Variants of an antibody Fv against a Streptomyces monooxygenase

The target was an antibiotic biosynthesis monooxygenase from Streptomyces.

Target sequence: MSPAAGEHLRILFLVRVEDGGEEDFRTAYEQIRWTVAAADGHIADQLCQSTVDPHEWLITSEWESAGHYTAWARHEGHRDLAAPIVATTSSRIHKPFAVRSRTVGGPAGHGRP

Starting Fv: VH: EVQLVQSGAEVKKPGASVKVSCKASGYTFRFSPGHWVRQAPGQGLEWIGYINVYLGTTTYRRKFQGRVTMTADTSTSTVYMELSSLRSEDTAVYYCARAAIVGLLFSFLDYWGQGTLVTVSS VL: DVQVTQSPSSLSASVGDRVTITCRSSQSLVRGIFGSGLSWYLHKPGKAPQLLIYEAKFRASGVPDRFSGSGSGTDFTLTISSLQPEDFATYYCQQYLEEPWTFGQGTKVEIK

Predicted complex (target, then binder):
């Protein structure tokens, strides 16, 4: 089932990085992250490492719609940009989710909005 | 310009081995996997497998397991496919190809080498 | 393994004809939000295969607009709206949803 037009999309990209690959993998993310952030419809992303298995990493991103993400993903100019992330990972799981509710934390509210 | 240039035609006897090369240019070689596909005379295209150049890991179609070895040399931007214990049915044109990446997923084969004819005959 | 089967195996056509080739998959090729994991290639003897269509319906860069792809799931079509002399070739579909990647048996388009 495809997300409805206008629904935000959350991508989970769960990967494994073997011994000797962490520096190149992290460098690959650092080199692409701001280019991706400038893409139409990009909202946010995070690079996370598992607190249990140091070989397991998560790149998670949020987009204004599935259409924005797929337009970015198909763009021919992204192939060389994405290649180092794919190449440095020994396995990759890609899971798209439609965002049904979104809550953003705020500062502690002692008379503040 | 992306280019994949393969080694020349080979004639081999049954039981021998052949090593085909594929020199890449116009893209970052160490981060792009190398795929191999063949076409026997009168037959369609058949995927053989690929090598992840950065990791040095390979995935082969089951029928080729044990007979095929793929390697890469980053200093020359060249991938190799070696096929051993050759039989007459291994006579084919062998192509190297590059897989596209859509998002962070391997996808279709967007650039191909010119092909290398390998003939296996007594 | 996922199998893809093309129809017809060959056809004869004249310059200017509309040509339709079908590809049927043994299982759904739907690839989440990316549509279907199916590509089409043009292949001439002595030449490298050439990518025409990816994700069932998107033309590769530099491919003329007379080539179009359609379909989703298990049934796919490549259409050449007005056949040109350079289009006499063999056409292959290929699935890339699951390894091993597999090709259809090919469709040879010959001059009438």

All structures and binding outcomes here were predicted computationally rather than measured.

The first candidate carried the swaps H:p.Phe31Leu and H:p.Tyr54Trp (H: and L: mark the heavy and light chains, numbered sequentially; target residues are unprefixed). In the starting template, H:Phe31 of CDR-H1 touched Ala83, Pro84 and Ala87, while H:Tyr54 of CDR-H2 lay against Ala87 and Thr88 and hydrogen-bonded to Asp24. Computed binding went down. Leucine missed Ala83, tryptophan lacked the Asp24 bond, and H:Gly103 lost its backbone bond to Ala73. Any of these losses could have contributed.

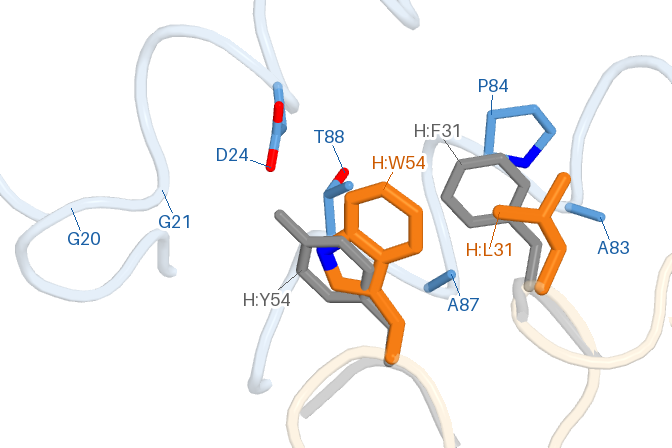
H:p.Tyr54Trp and H:p.Phe31Leu near Asp24, Pro84 and Ala87, with old side chains gray, new ones orange and target residues blue. Only one of the repeated predictions is pictured each time, with dashes for its possible hydrogen bonds; the text follows the consensus of the predictions, so the two can differ.

Again from the start, H:p.Tyr54Lys and H:p.Gly103Ser replaced the hydrogen-bond partners of Asp24 and Ala73. Predicted binding was about the same, so the template stayed. Lysine formed a salt bridge with Asp24 and serine bonded to Tyr69, perhaps compensating for the bonds given up.

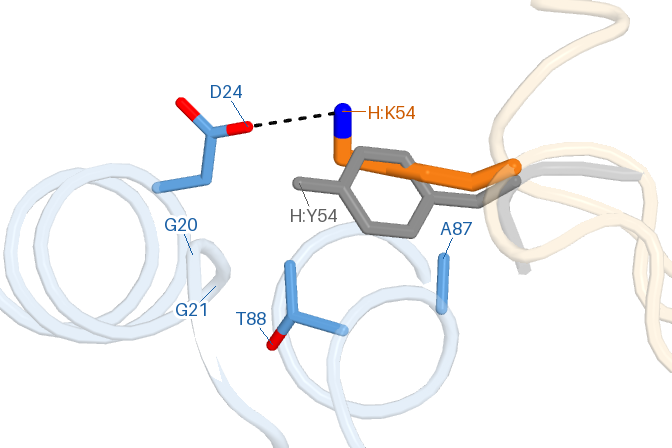
H:p.Tyr54Lys near Asp24, Ala87 and Thr88.

In CDR-H3, H:p.Leu104Tyr altered a residue nestled among Phe13, Ala82, Ile85 and Val86. This candidate was predicted to bind better and became the template. Tyrosine left Val86 but reached Trp72, and the H:Ile101 backbone bonded to Arg79. The larger ring probably filled this partly aromatic pocket more completely.

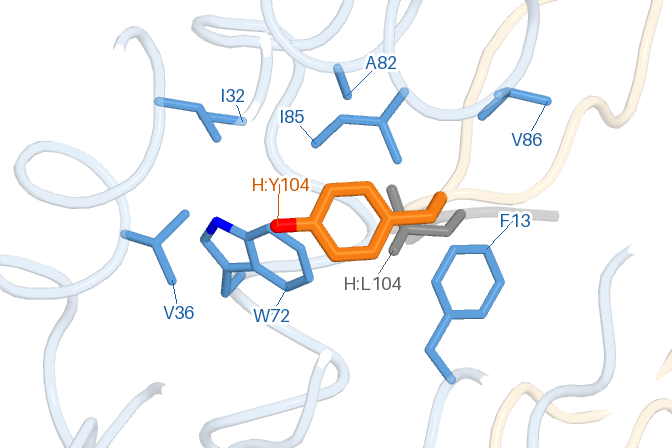
H:p.Leu104Tyr among Phe13, Trp72, Ala82 and Ile85.

Next came H:p.Gly34Ile with H:p.Phe106Ile. The glycine had no lasting target contact, and the phenylalanine rested on Val86. Computed binding went up, and both swaps were kept. H:Ile106 still met Val86, while H:Ile34 remained off the interface. The H:Ile101 backbone switched its hydrogen bonding from Arg79 to Asp80, suggesting that the loop had settled more favorably, although neither swap could be credited alone.

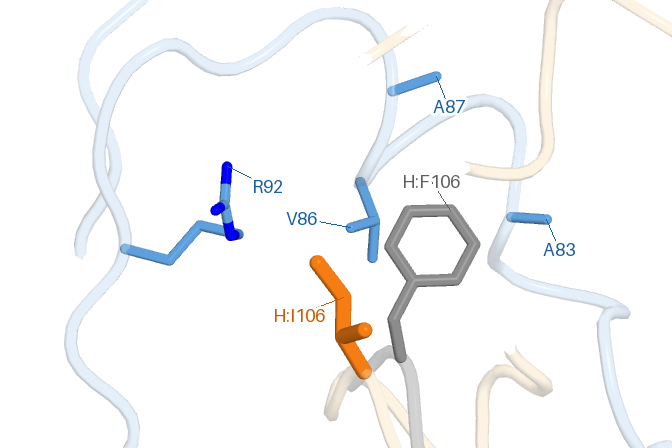
H:p.Phe106Ile near Val86 and Arg92.

The swap H:p.Val102Ile enlarged a CDR-H3 side chain touching Ala73 and Arg74. Predicted binding held steady, and valine was retained. Isoleucine kept Ala73 and exchanged Arg74 for Arg79, apparently an even trade.

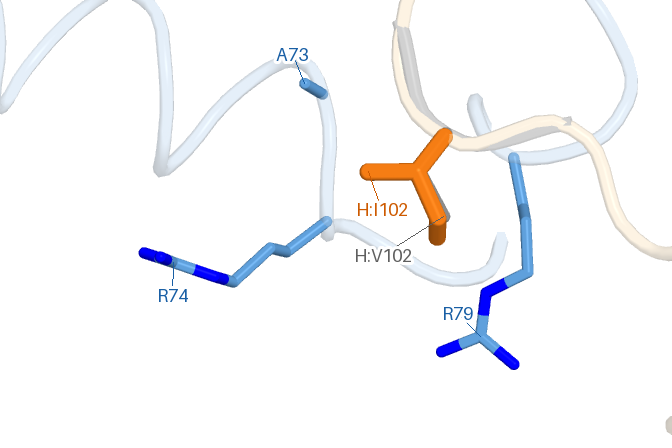
H:p.Val102Ile near Ala73, Arg74 and Arg79.

At the base of CDR-H3, H:p.Arg98Lys was combined with H:p.Asp110Leu. The arginine had formed a salt bridge with Asp80, while the aspartate placed a like charge near that same residue. Expected to be a stronger binder, this candidate became the template. Lysine preserved the bridge, H:Leu110 and H:Ala100 met Arg79, and H:Arg30 paired with Asp24. Either a better-fitting cation or relief of repulsion might have explained the gain.

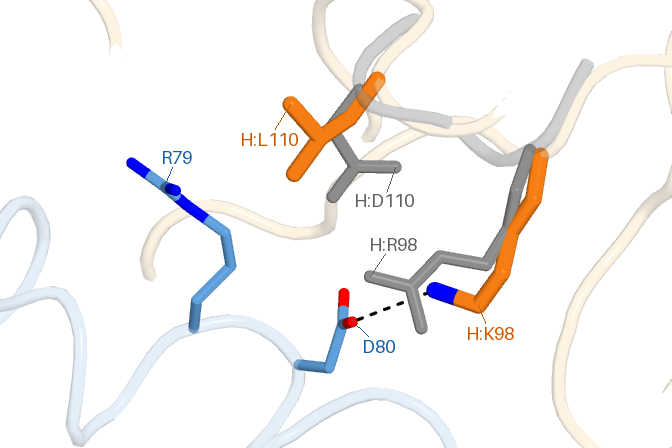
H:p.Arg98Lys and H:p.Asp110Leu beside Arg79 and Asp80.

With H:p.Lys98Tyr, the lysine paired with Asp80 gave way to an aromatic residue. The candidate was predicted to bind worse and was dropped. Tyrosine touched Asp80 and hydrogen-bonded to it, but a neutral hydroxyl was probably a poor substitute for a positive charge.

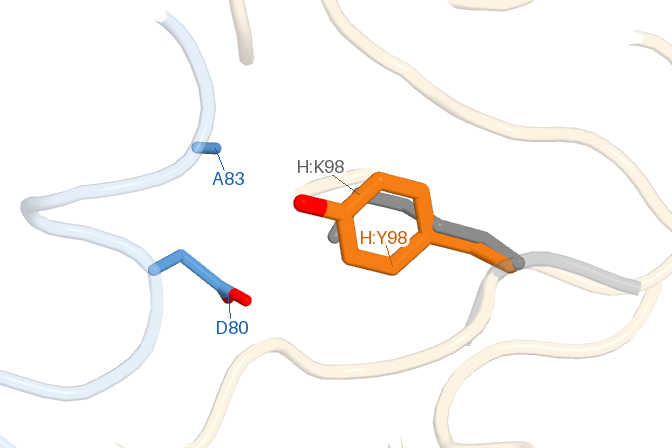
H:p.Lys98Tyr near Asp80 and Ala83.

In CDR-L2, L:p.Phe58Glu replaced a ring lying against Arg74. Computed binding hardly moved, and the template stood. Glutamate made a salt bridge with Arg74, but that arginine already had L:Glu55 as a partner, so another acid may have added little.

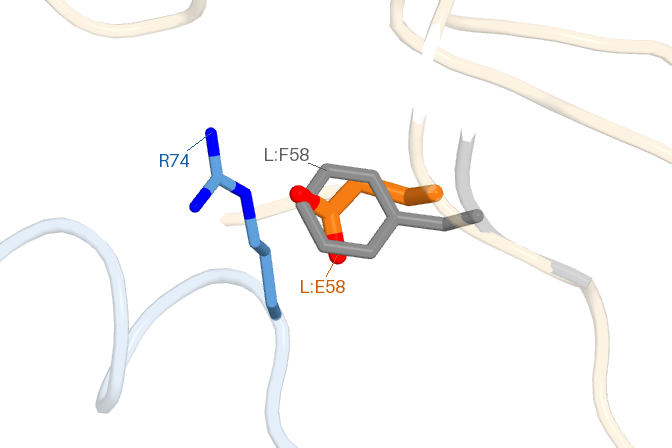
L:p.Phe58Glu beside Arg74.

The reversion H:p.Leu110Asp removed a leucine that touched Arg79. The candidate was expected to bind about as well as the template, which kept leucine. Aspartate again sat near Asp80 without evident cost, suggesting that the earlier paired gain owed more to H:Lys98 than to relief of repulsion.

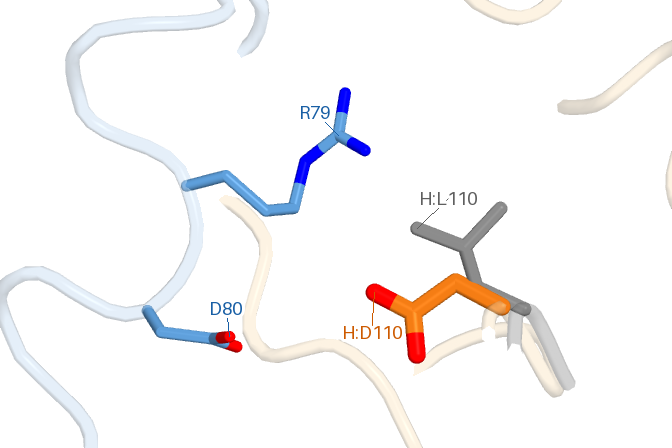
H:p.Leu110Asp beside Arg79 and Asp80.

In CDR-H3, H:p.Ala99Tyr enlarged a residue that only grazed Asp80. Predicted binding was essentially unchanged, and alanine stayed. Even tyrosine merely brushed Asp80 and Val86, so its bulk probably buried little extra target surface.

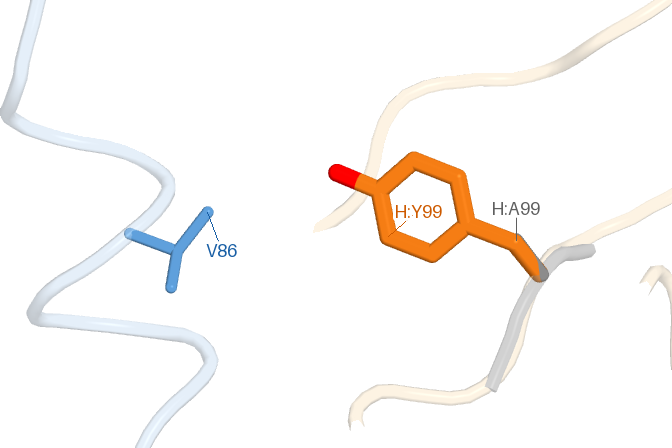
H:p.Ala99Tyr near Val86.

Another candidate joined H:p.Tyr104Val to the framework swap L:p.Tyr54Gln. In this template H:Tyr104 contacted Phe13, Trp72, Ala82 and His94, whereas L:Tyr54 just skimmed Arg74 and Arg79. The candidate was expected to be a weaker binder and was set aside. Glutamine hydrogen-bonded to Arg79, but valine reached only Phe13 and His94. An underfilled pocket was the likelier cause, though the swaps were not tested separately.

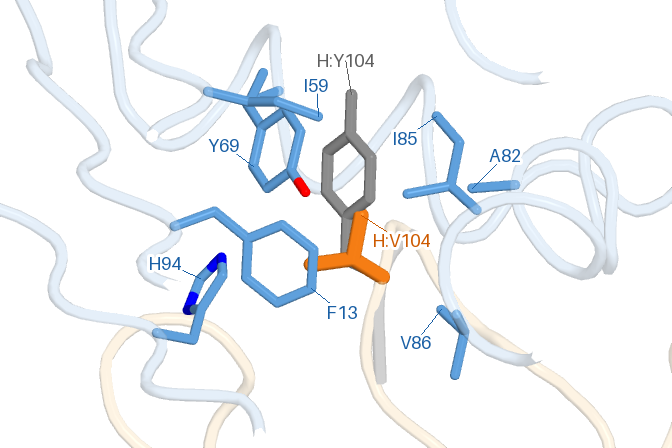
H:p.Tyr104Val among Phe13, Ala82 and His94.

The pair H:p.Leu105Ile and H:p.Leu110Phe changed leucines touching His94 and Arg79, respectively. Computed binding stayed about level, and neither was adopted. Isoleucine retained His94, while phenylalanine made no persistent contact, again suggesting that H:Leu110 contributed little.

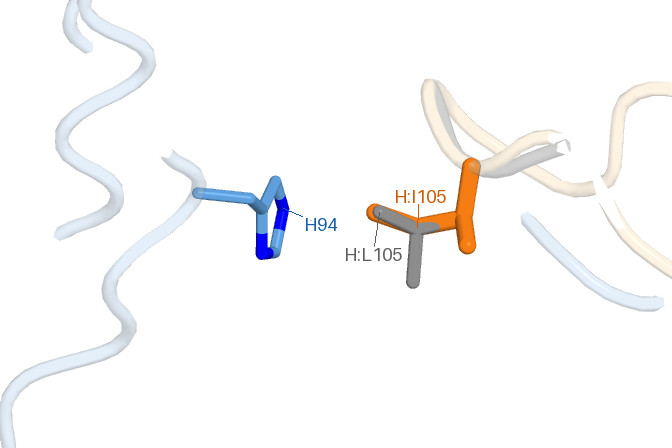
H:p.Leu105Ile beside His94.

The swaps H:p.Pro33Phe and H:p.Leu55Lys replaced a CDR-H1 proline lacking stable target contact and a CDR-H2 leucine resting on Ser90. This candidate was predicted to bind much like the template, which remained. Phenylalanine reached Val86 and Ala87, and lysine touched Thr89 and Ser90. The contacts did not explain why no gain followed.

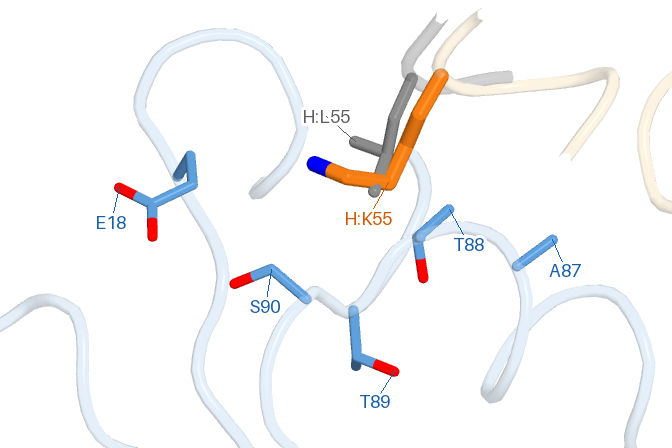
H:p.Leu55Lys near Thr89 and Ser90.

In CDR-H1, H:p.Arg30Leu and H:p.Phe31Ser removed a salt-bridge partner of Asp24 and a ring lying on Pro84 and Ala87. Computed binding showed no clear change, and the template was kept. Leucine only brushed Ala87, while serine touched Ala83 and Pro84. The original side chains may therefore have been dispensable.

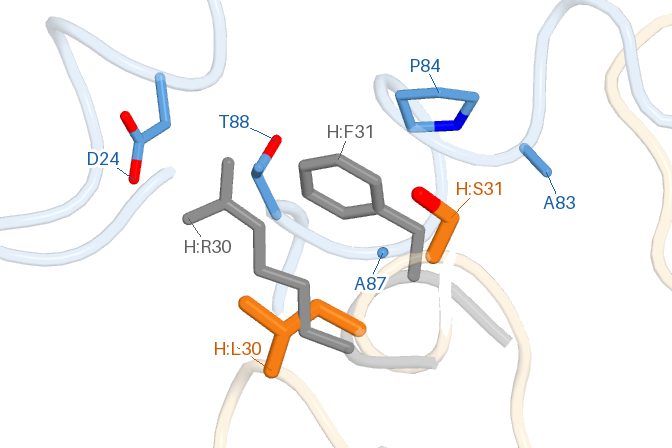
H:p.Phe31Ser and H:p.Arg30Leu near Asp24, Ala83, Pro84 and Ala87.

The best design overall was the sixth candidate, carrying H:p.Gly34Ile, H:p.Arg98Lys, H:p.Leu104Tyr, H:p.Phe106Ile and H:p.Asp110Leu. It was predicted to bind far better than the start, with a confidently modelled interface.

Final Fv: VH: EVQLVQSGAEVKKPGASVKVSCKASGYTFRFSPIHWVRQAPGQGLEWIGYINVYLGTTTYRRKFQGRVTMTADTSTSTVYMELSSLRSEDTAVYYCAKAAIVGYLISFLLYWGQGTLVTVSS VL: DVQVTQSPSSLSASVGDRVTITCRSSQSLVRGIFGSGLSWYLHKPGKAPQLLIYEAKFRASGVPDRFSGSGSGTDFTLTISSLQPEDFATYYCQQYLEEPWTFGQGTKVEIK

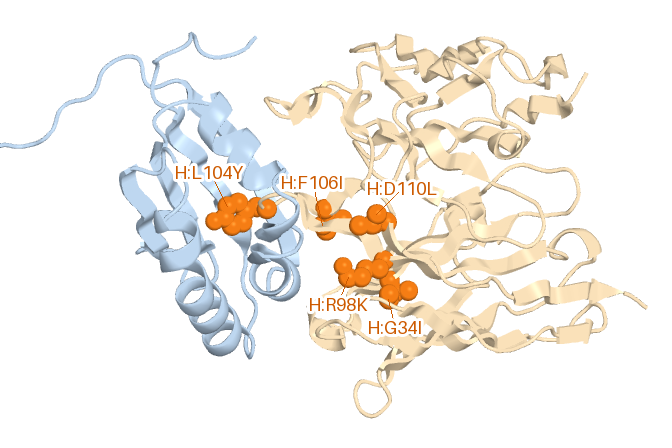
The whole final complex, with the target pale blue, the binder pale orange and side chains differing from the start as orange spheres.

Against this target, the predictions favored an interface centered on CDR-H3, with a large aromatic residue, H:Tyr104, beside Phe13 and Trp72, and a cation, H:Lys98, facing Asp80. They also favored H:Ile34 and H:Ile106 as a pair, with the latter against Val86 and the H:Ile101 backbone bonded to Asp80. Around that core, H:Tyr54 gave Asp24 a polar partner, while the untested L:Glu55 paired with Arg74 and the untested, nonpolar L:Ile33 and L:Phe34 covered Tyr69 and Thr70.

H:Val102, H:Leu110 and L:Phe58 tolerated the swaps tried, and extra peripheral contacts brought no predicted benefit. The changes to avoid were neutralizing H:Lys98 and, on the less certain evidence of paired swaps, shrinking H:Tyr104 or replacing H:Tyr54 with a side chain that made no polar bond to Asp24.